A leucine near the end of a helix stood at the centre of the site on this target, a putative transposase from Gammaproteobacteria. The binder was an antibody Fv. Every structure and outcome here is a model's prediction, not an experimental result.

Target: MTRFAERFLEKGRDEGREEGIGQGEARVLLRQLTLKFGPLPDPVRARIESADADTLLRWSERVLTADQLEDVLGA

Starting design: VH: EVQLVQSGAEVKKPGASVKVSCKASGYTFTGYAMHWVRQAPGQGLEWIGYISPGSGTATYRRKFQGRVTMTADTSTSTVYMELSSLRSEDTAVYYCARISSPTPAFHYWGQGTLVTVSS VL: DVQVTQSPSSLSASVGDRVTITCRSSQSVLDYFGISLLSWYLHKPGKAPQLLIYEASKRASGVPDRFSGSGSGTDFTLTISSLQPEDFATYYCQQTYYSPYTFGQGTKVEIK

The two are predicted to dock like this:
Amino acid sequence: MTRFAERFLEKGRDEGREEGIGQGEARVLLRQLTLKFGPLPDPVRARIESADADTLLRWSERVLTADQLEDVLGA
Amino acid sequence: EVQLVQSGAEVKKPGASVKVSCKASGYTFTGYAMHWVRQAPGQGLEWIGYISPGSGTATYRRKFQGRVTMTADTSTSTVYMELSSLRSEDTAVYYCARISSPTPAFHYWGQGTLVTVSS
Amino acid sequence: DVQVTQSPSSLSASVGDRVTITCRSSQSVLDYFGISLLSWYLHKPGKAPQLLIYEASKRASGVPDRFSGSGSGTDFTLTISSLQPEDFATYYCQQTYYSPYTFGQGTKVEIK
């Protein structure tokens, strides 16, 4: 197996792991927001479900200190 | 251990207001919304609304809009629900309740507060 | 609002009977992750409601295994495989996917 093929396989595993982490992060964030701020409006839920992993990480860090939902999901 | 302890029973006349308290302990108070549920005699459970104690922001079911106010005091870890313009139909046991992780289901309940509205 | 309708409204049963209660939601409560956000509670006069089942089929901690939940989306069932004396109570289902959270109207299980 060439160095090219080895790098290709490693990239595939990393991308699959990142997708799984993103879905897990969205699920956890949705539950944390519901616990802390109550039922989420449908558009808010959809935004979180479709967000990428970097966005989900930023929002998750904000939940710890945010007083209101808008403080988590703002720019 | 999570505990929700409510204020005692109240007897009120029609047109009056009542304020029921729910003191929380055993968890980070500002980290969880507090919900209110009631049951009138011979009736089912009815969700009233919730408050986020960190912001003090509350949301009420439409039928209670204008008559219910929920507040939170973070210094005492206590939420309050005030219902005004009381009618006989408001006679009920009122519960505070909190969702448990990992799912939105009410695992934690206060002991209930009977509010009786009679002439 | 999502309506949640239980059937029957009441039933009479004896200790040892198998009891089945149904719950129908006017809209699917199946979330993005394939989980139905439907819970079952037991309620006795003078006591707070007790969570029995969450996510349609998962028993809450300390709930006996004679209680089971099934269903997905819109149609759900609570089954008590062998009714015990402490199980005479009113049972409620509740959806928590949409706001407002809504309960079924209740099913009173009475001793024959």
């Amino acid at each position: 197996m060439t160095r090219f093929a080895e790098r290709f396989l490693e990239k595939g595993r990393d991308e699959g792991r990142e997708e799984g982490i993103g879905q897990g992060e969205a699920r956890v964030l949705l539950r944390q927001l519901t616990l802390k701020f109550g039922p989420l409006p449908d558009p808010v839920r959809a935004r979180i479900e479709s967000a990428d992993a970097d966005t989900l990480l930023r929002w998750s860090e904000r939940v710890l200190t945010a007083d209101q939902l808008e403080d988590v999901l703002g720019a | 251990e999570v505990q929700l302890v409510q204020s005692g029973a109240e007897v009120k006349k029609p047109g009056a207001s009542v304020k029921v308290s729910c003191k929380a302990s055993g968890y980070t108070f500002t980290g969880y919304a507090m919900h209110w549920v009631r049951q009138a005699p011979g009736q089912g459970l009815e969700w009233i609304g919730y408050i986020s104690p960190g912001s003090g922001t509350a949301t009420y079911r439409r039928k209670f809009q204008g008559r219910v106010t929920m507040t939170a005091d973070t210094s005492t870890s206590t939420v309050y629900m005030e219902l005004s313009s009381l009618r006989s139909e408001d006679t009920a046991v009122y519960y505070c309740a909190r969702i448990s992780s990992p799912t939105p289901a009410f695992h934690y309940w206060g002991q209930g507060t009977l509010v009786t509205v009679s002439s | 609002d999502v309506q949640v309708t239980q059937s029957p409204s009441s039933l009479s049963a004896s200790v040892g009977d198998r009891v089945t209660i149904t719950c129908r939601s006017s809209q699917s409560v199946l979330d993005y992750f394939g989980i139905s956000l439907l819970s079952w509670y037991l309620h006795k006069p003078g006591k707070a409601p007790q969570l029995l089942i969450y996510e349609a089929s998962k028993r809450a901690s300390g709930v006996p295994d004679r209680f089971s939940g099934s269903g997905s989306g819109t149609d759900f069932t609570l089954t008590i495989s062998s009714l015990q004396p402490e199980d005479f109570a009113t049972y409620y289902c509740q959806q928590t996917y949409y706001s407002p959270y809504t309960f079924g109207q209740g099913t009173k299980v009475e001793i024959k």

Binder residues carry H: (heavy chain) or L: (light chain), and target residues have no prefix. Numbering is sequential along each chain.

That leucine, L35, lay against H:Y32 and H:I99, while H:A33 formed backbone-to-backbone hydrogen bonds with L35 and K36. H:Y50 covered the following loop, F37 to P39, and the light chain reached the helical residues R27, R31, R45 and E49. Each round was built on and compared with the template, the best design so far.

## Round 1: H:Y32 and H:A33

H:Y32→E with H:A33→E was predicted to render the binder far less potent. Neither glutamate could be placed reliably. Two charges beside the nonpolar L35 probably fitted poorly, though their separate effects were not resolved here.

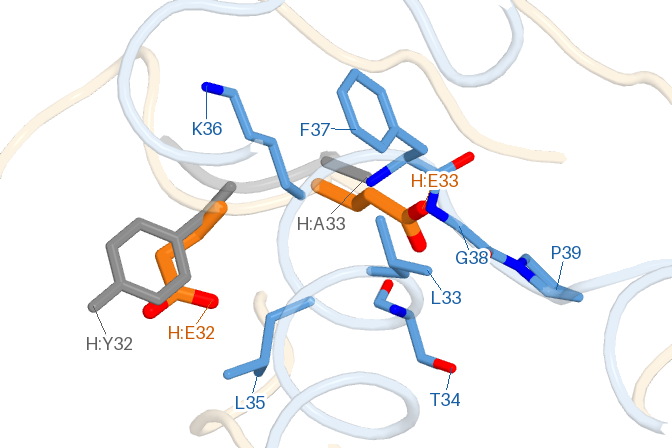
H:Y32→E and H:A33→E laid onto the template's pose near L35 and K36, with old side chains gray, new ones orange and target residues blue. Throughout, dashed lines are the polar contacts of just the one model drawn; the description keeps to bonds found in a majority of the models.

## Round 2: H:A33 and L:Y98

Our model estimated that H:A33→V with L:Y98→N greatly diminished binding. It gave no trustworthy pose. L:Y98 had only grazed D42, whereas H:A33 had sat against the target's backbone, so crowding by the branched valine seemed the likelier cause.

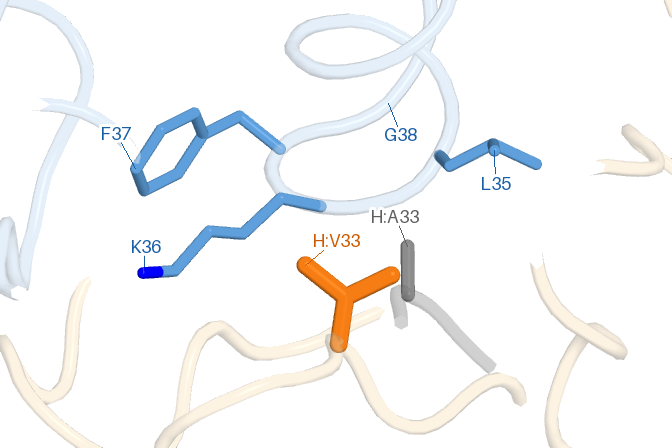
H:A33→V beside target L35, K36 and F37.

## Round 3: H:G31 and H:S52

With H:G31→Q and H:S52→N engineered in, the target was expected to find the binder an essentially unchanged partner. The glutamine added hydrogen bonds to K36 and the L64 backbone. The asparagine stayed against F37 but traded serine's bond to the K36 backbone for one to that of D67. Extra contacts brought no clear benefit, and the template stood.

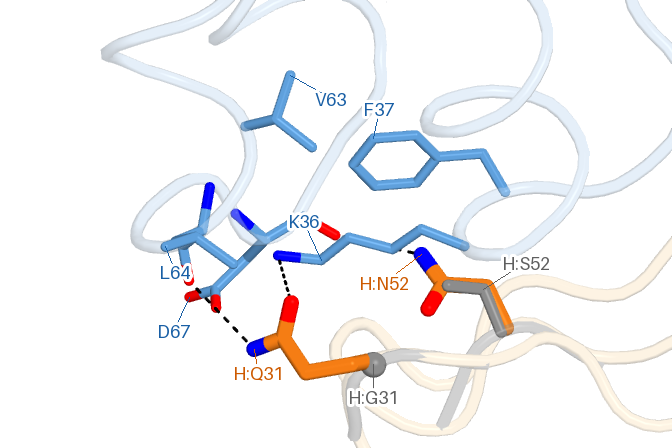
H:G31→Q and H:S52→N among target K36, F37, L64 and D67.

## Round 4: H:T30 and H:Y32

H:T30→V with H:Y32→H was flagged as making little difference to predicted affinity. Valine, like threonine, merely brushed K36. Histidine kept tyrosine's contact with L35, suggesting that another flat ring could serve there. Neither was retained.

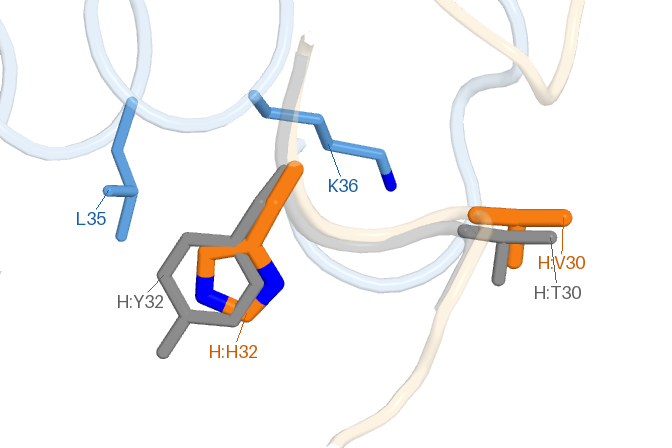
H:T30→V and H:Y32→H near target L35 and K36.

## Round 5: H:Y32

H:Y32→L rendered the binder less potent in the prediction. Tyrosine had rested on L35, but the leucine's placement was uncertain. A branched side chain may have been a poor stand-in for a ring.

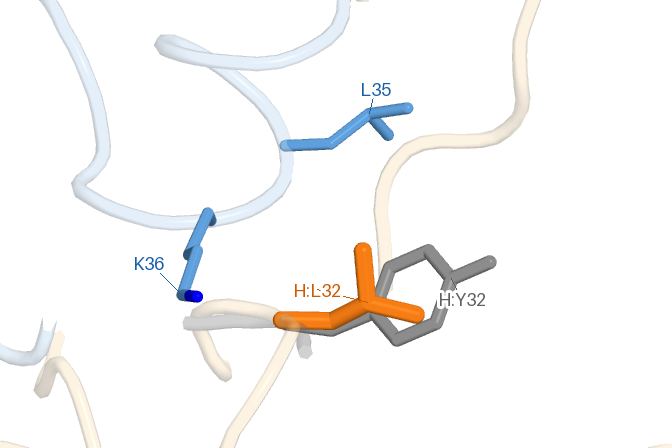
H:Y32→L beside target L35 and K36.

## Round 6: H:I99 and L:Y101

Our model estimated that H:I99→L with L:Y101→W greatly boosted binding. The leucine kept the contact with L35, the larger tryptophan kept that with P39, and both now reached T34. Elsewhere, packing appeared against F37, R31 and R27, although H:P102 lost its backbone bond to R31. Better filling around T34 plausibly explained the gain, but neither substitution could be credited alone. Both entered the template.

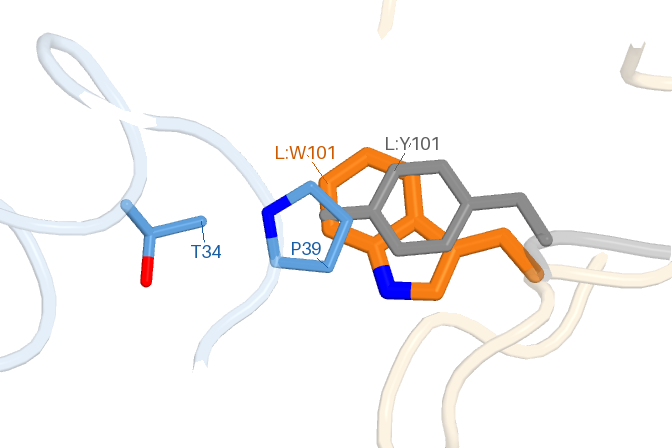
L:Y101→W with target T34 and P39.

## Round 7: H:Y32 and H:Y50

With H:Y32→F and H:Y50→R built in, the binder was modelled as a looser partner. Phenylalanine still touched L35. Arginine bonded to the F37 backbone but gave up tyrosine's packing and hydrogen bond at P39, while H:H35 lost P39 and H:S52 lost K36 and F37. The disturbed hold on the loop was the probable cost.

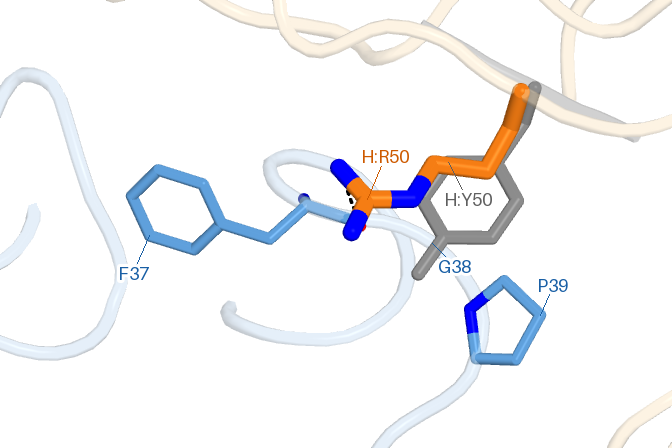
H:Y50→R along target F37, G38 and P39.

## Round 8: H:P104

H:P104→L was flagged for a predicted affinity gain. Proline had touched only R31, whereas leucine extended to T34 and L35 as well, and the backbones of H:S101 and H:P102 gained hydrogen bonds to R31. The longer nonpolar side chain likely covered the helix better, and removing proline's constraint may have let the binder's loop settle. It joined the template.

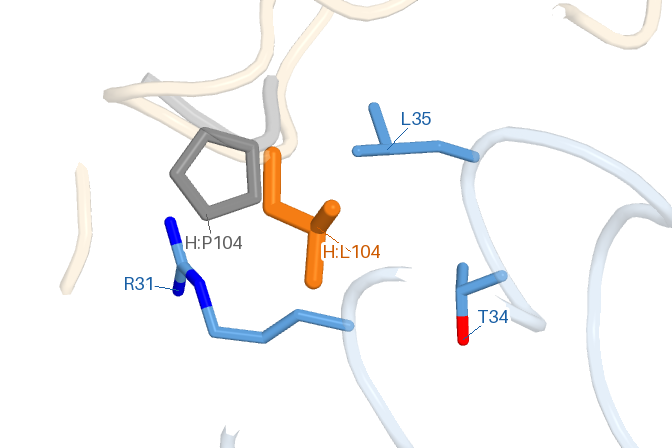
H:P104→L against target R31, T34 and L35.

## Round 9: H:A33 and L:Y97

H:A33→L with L:Y97→D was computed to render the binder far less potent. Alanine had bonded to L35 and K36, and tyrosine had packed against and bonded to R45. No dependable pose emerged, so either site could have suffered.

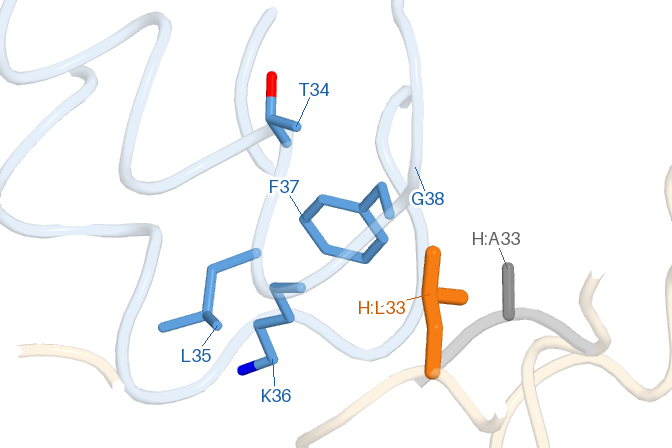
H:A33→L near target L35, K36 and F37.

## Round 10: H:Y32

Our model estimated that H:Y32→L, now on the updated template, diminished binding. Leucine still reached L35, but H:S52 lost K36 and F37, and the H:Y50 hydrogen bond moved from the backbone of P39 to that of F37. The ring may therefore have helped to seat neighbouring parts of the interface.

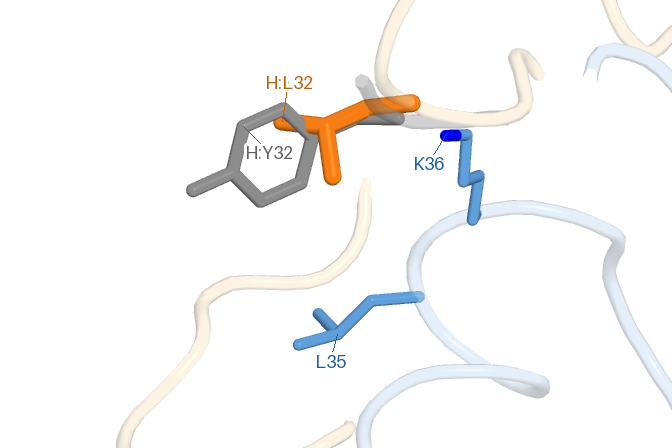
H:Y32→L with target L35 and K36.

## Round 11: H:A33

Given H:A33→E alone, the target was expected to find the binder a far looser partner. The glutamate had no reliable placement. This substitution sufficed for a large loss, presumably because the close approach to the L35 and K36 backbone left no room for a long, charged side chain.

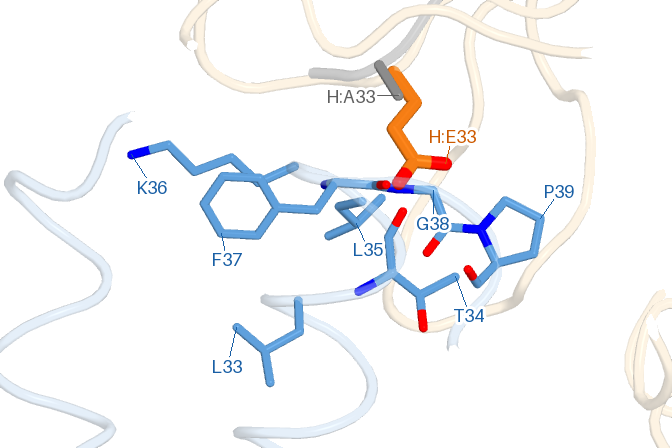
H:A33→E laid onto the template's pose, with target residues L33 to P39.

## Round 12: H:P102 and L:Y32

H:P102→E with L:Y32→S was flagged for a gain in computed affinity. Glutamate kept proline's backbone bond to R31, and serine replaced tyrosine's packing against E49 with a hydrogen bond. A small hydroxyl group may have suited that carboxylate, and negative charge may have complemented R31, although H:E102 showed no salt bridge. Both were carried forward, their shares unknown.

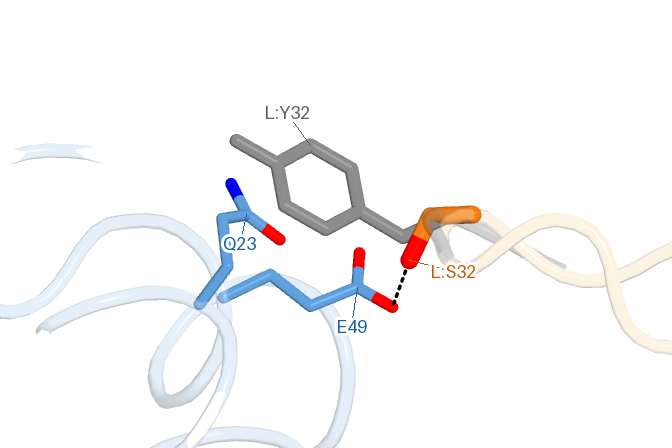
L:Y32→S near target Q23 and E49.

## Round 13: H:A33

H:A33→L alone was predicted to render the binder far less potent. Leucine leaned on K36 and F37, but alanine's backbone bonds to L35 and K36 vanished. H:Y32 also lost L35, and H:S52 lost K36 and F37. Bulk apparently pushed the backbones apart, which would fit the valine and glutamate results too.

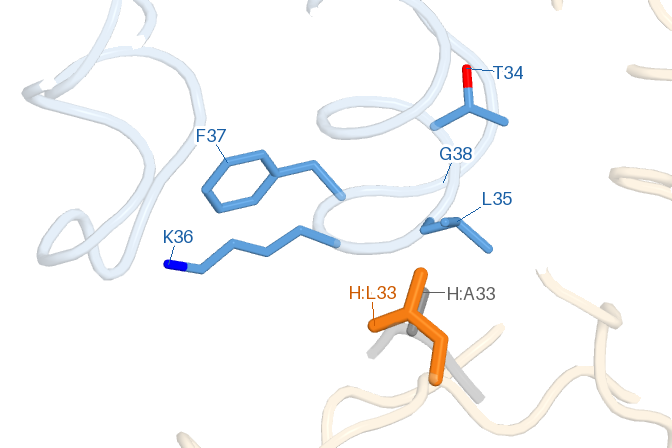
H:A33→L beside target residues T34 to G38.

## Round 14: L:F33

Our model estimated that L:F33→R diminished binding. Phenylalanine had spread across Q23, A26, R27 and L30, while arginine touched only R27 and brought two positive charges together. Lost packing and repulsion probably both contributed.

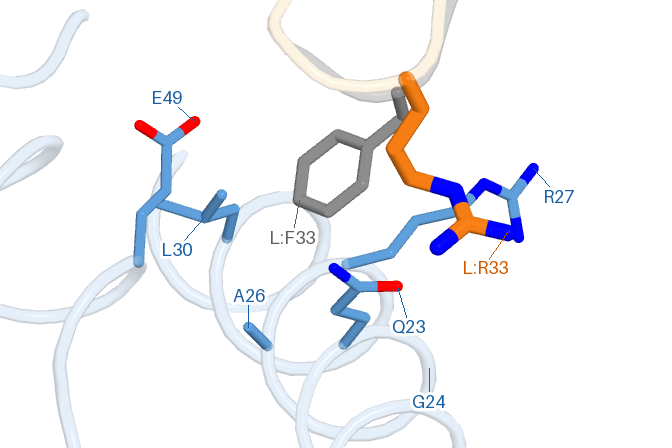
L:F33→R facing target Q23, A26, R27 and L30.

## Round 15: H:G54 and H:S101

With H:G54→A and H:S101→E introduced, the binder was modelled as about the same partner. Alanine firmed up a marginal contact with D67. Glutamate preserved serine's contact with L35 and its bond to R31, which came from the binder's backbone and so likely tolerated the swap. The template stayed.

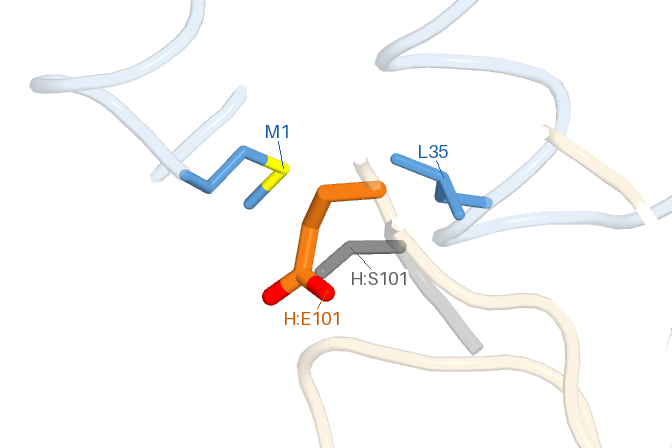
H:S101→E near target M1 and L35.

## Round 16: H:Y50 and L:Y97

H:Y50→I with L:Y97→R was flagged as roughly neutral for predicted affinity. Isoleucine held F37 and P39 but not G38. Arginine exchanged tyrosine's hold on R45 for a salt bridge to D42, while sitting near the like charge of R45. Gains and losses may have cancelled, and neither substitution was kept.

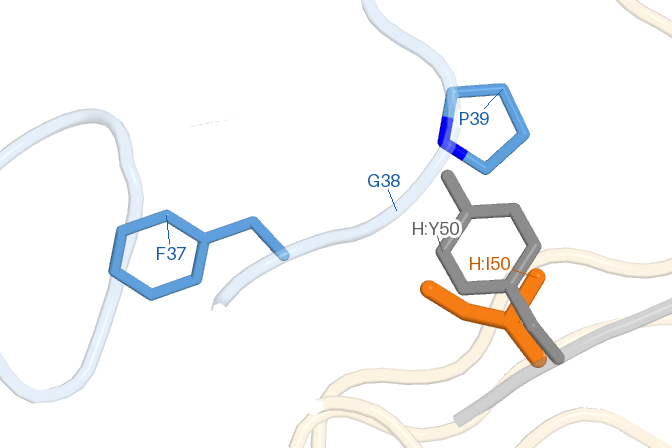
H:Y50→I over target F37, G38 and P39.

## Round 17: H:Y50 and H:S55

H:Y50→F with H:S55→T rendered the binder less potent in the model. Phenylalanine kept G38 and P39 but lost F37. Threonine touched Q68 in place of serine's backbone bond with D67, and H:W47 lost P39. Either substitution could have been responsible.

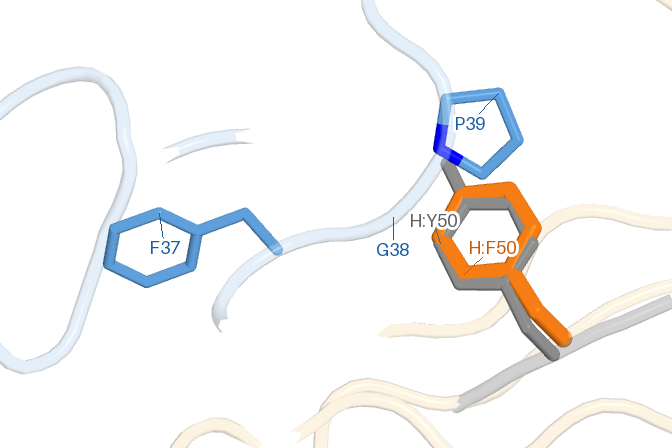
H:Y50→F beside target F37, G38 and P39.

## Round 18: H:L99

Our model estimated that H:L99→T diminished binding. The shorter, more polar threonine kept L35 but no longer reached T34, and the bonds from H:S52 to K36 and H:S101 to R31 disappeared. The original isoleucine had also missed T34, suggesting that leucine's reach mattered.

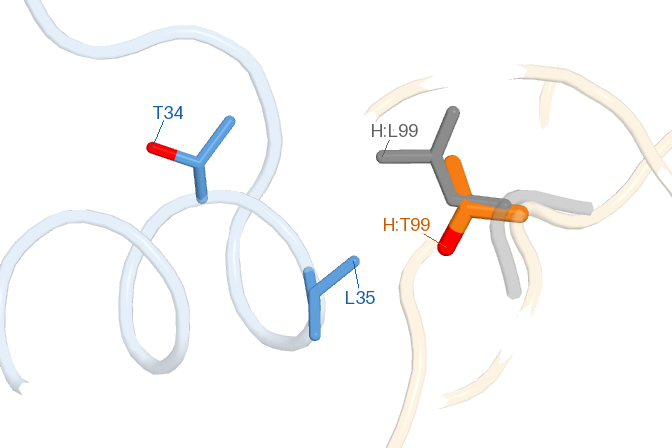
H:L99→T with target T34 and L35.

## What the predictions favored

The best design came from round 12 and was predicted to bind far better than the start. It carried H:I99→L, H:P102→E, H:P104→L, L:Y32→S and L:Y101→W.

Final design: VH: EVQLVQSGAEVKKPGASVKVSCKASGYTFTGYAMHWVRQAPGQGLEWIGYISPGSGTATYRRKFQGRVTMTADTSTSTVYMELSSLRSEDTAVYYCARLSSETLAFHYWGQGTLVTVSS VL: DVQVTQSPSSLSASVGDRVTITCRSSQSVLDSFGISLLSWYLHKPGKAPQLLIYEASKRASGVPDRFSGSGSGTDFTLTISSLQPEDFATYYCQQTYYSPWTFGQGTKVEIK

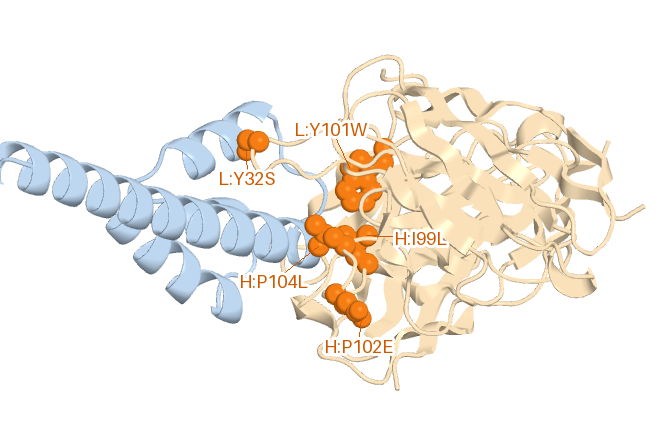
The final complex, with the target pale blue, the binder pale orange and side chains that differ from the start as orange spheres.

The predictions favored generous nonpolar cover of T34, L35 and P39, supplied by H:L99, H:L104 and L:W101. The two leucines had support from single substitutions, while the tryptophan was tested only in a pair. Beside that patch, they favored the small H:A33 for backbone pairing with L35 and K36, and a ring such as H:Y32 against L35.

Farther out, the preferred design kept H:Y50 and H:S52 against the loop starting at F37, and the aromatic L:F33 on the helix around R27. Polar partners completed it: L:E55 for R27 and R31, heavy-chain backbone bonds for R31, and L:S32 for E49.

The predictions argued against enlarging H:A33, replacing H:Y32 with leucine, making H:L99 shorter and polar, or exchanging L:F33 for a positive charge beside R27.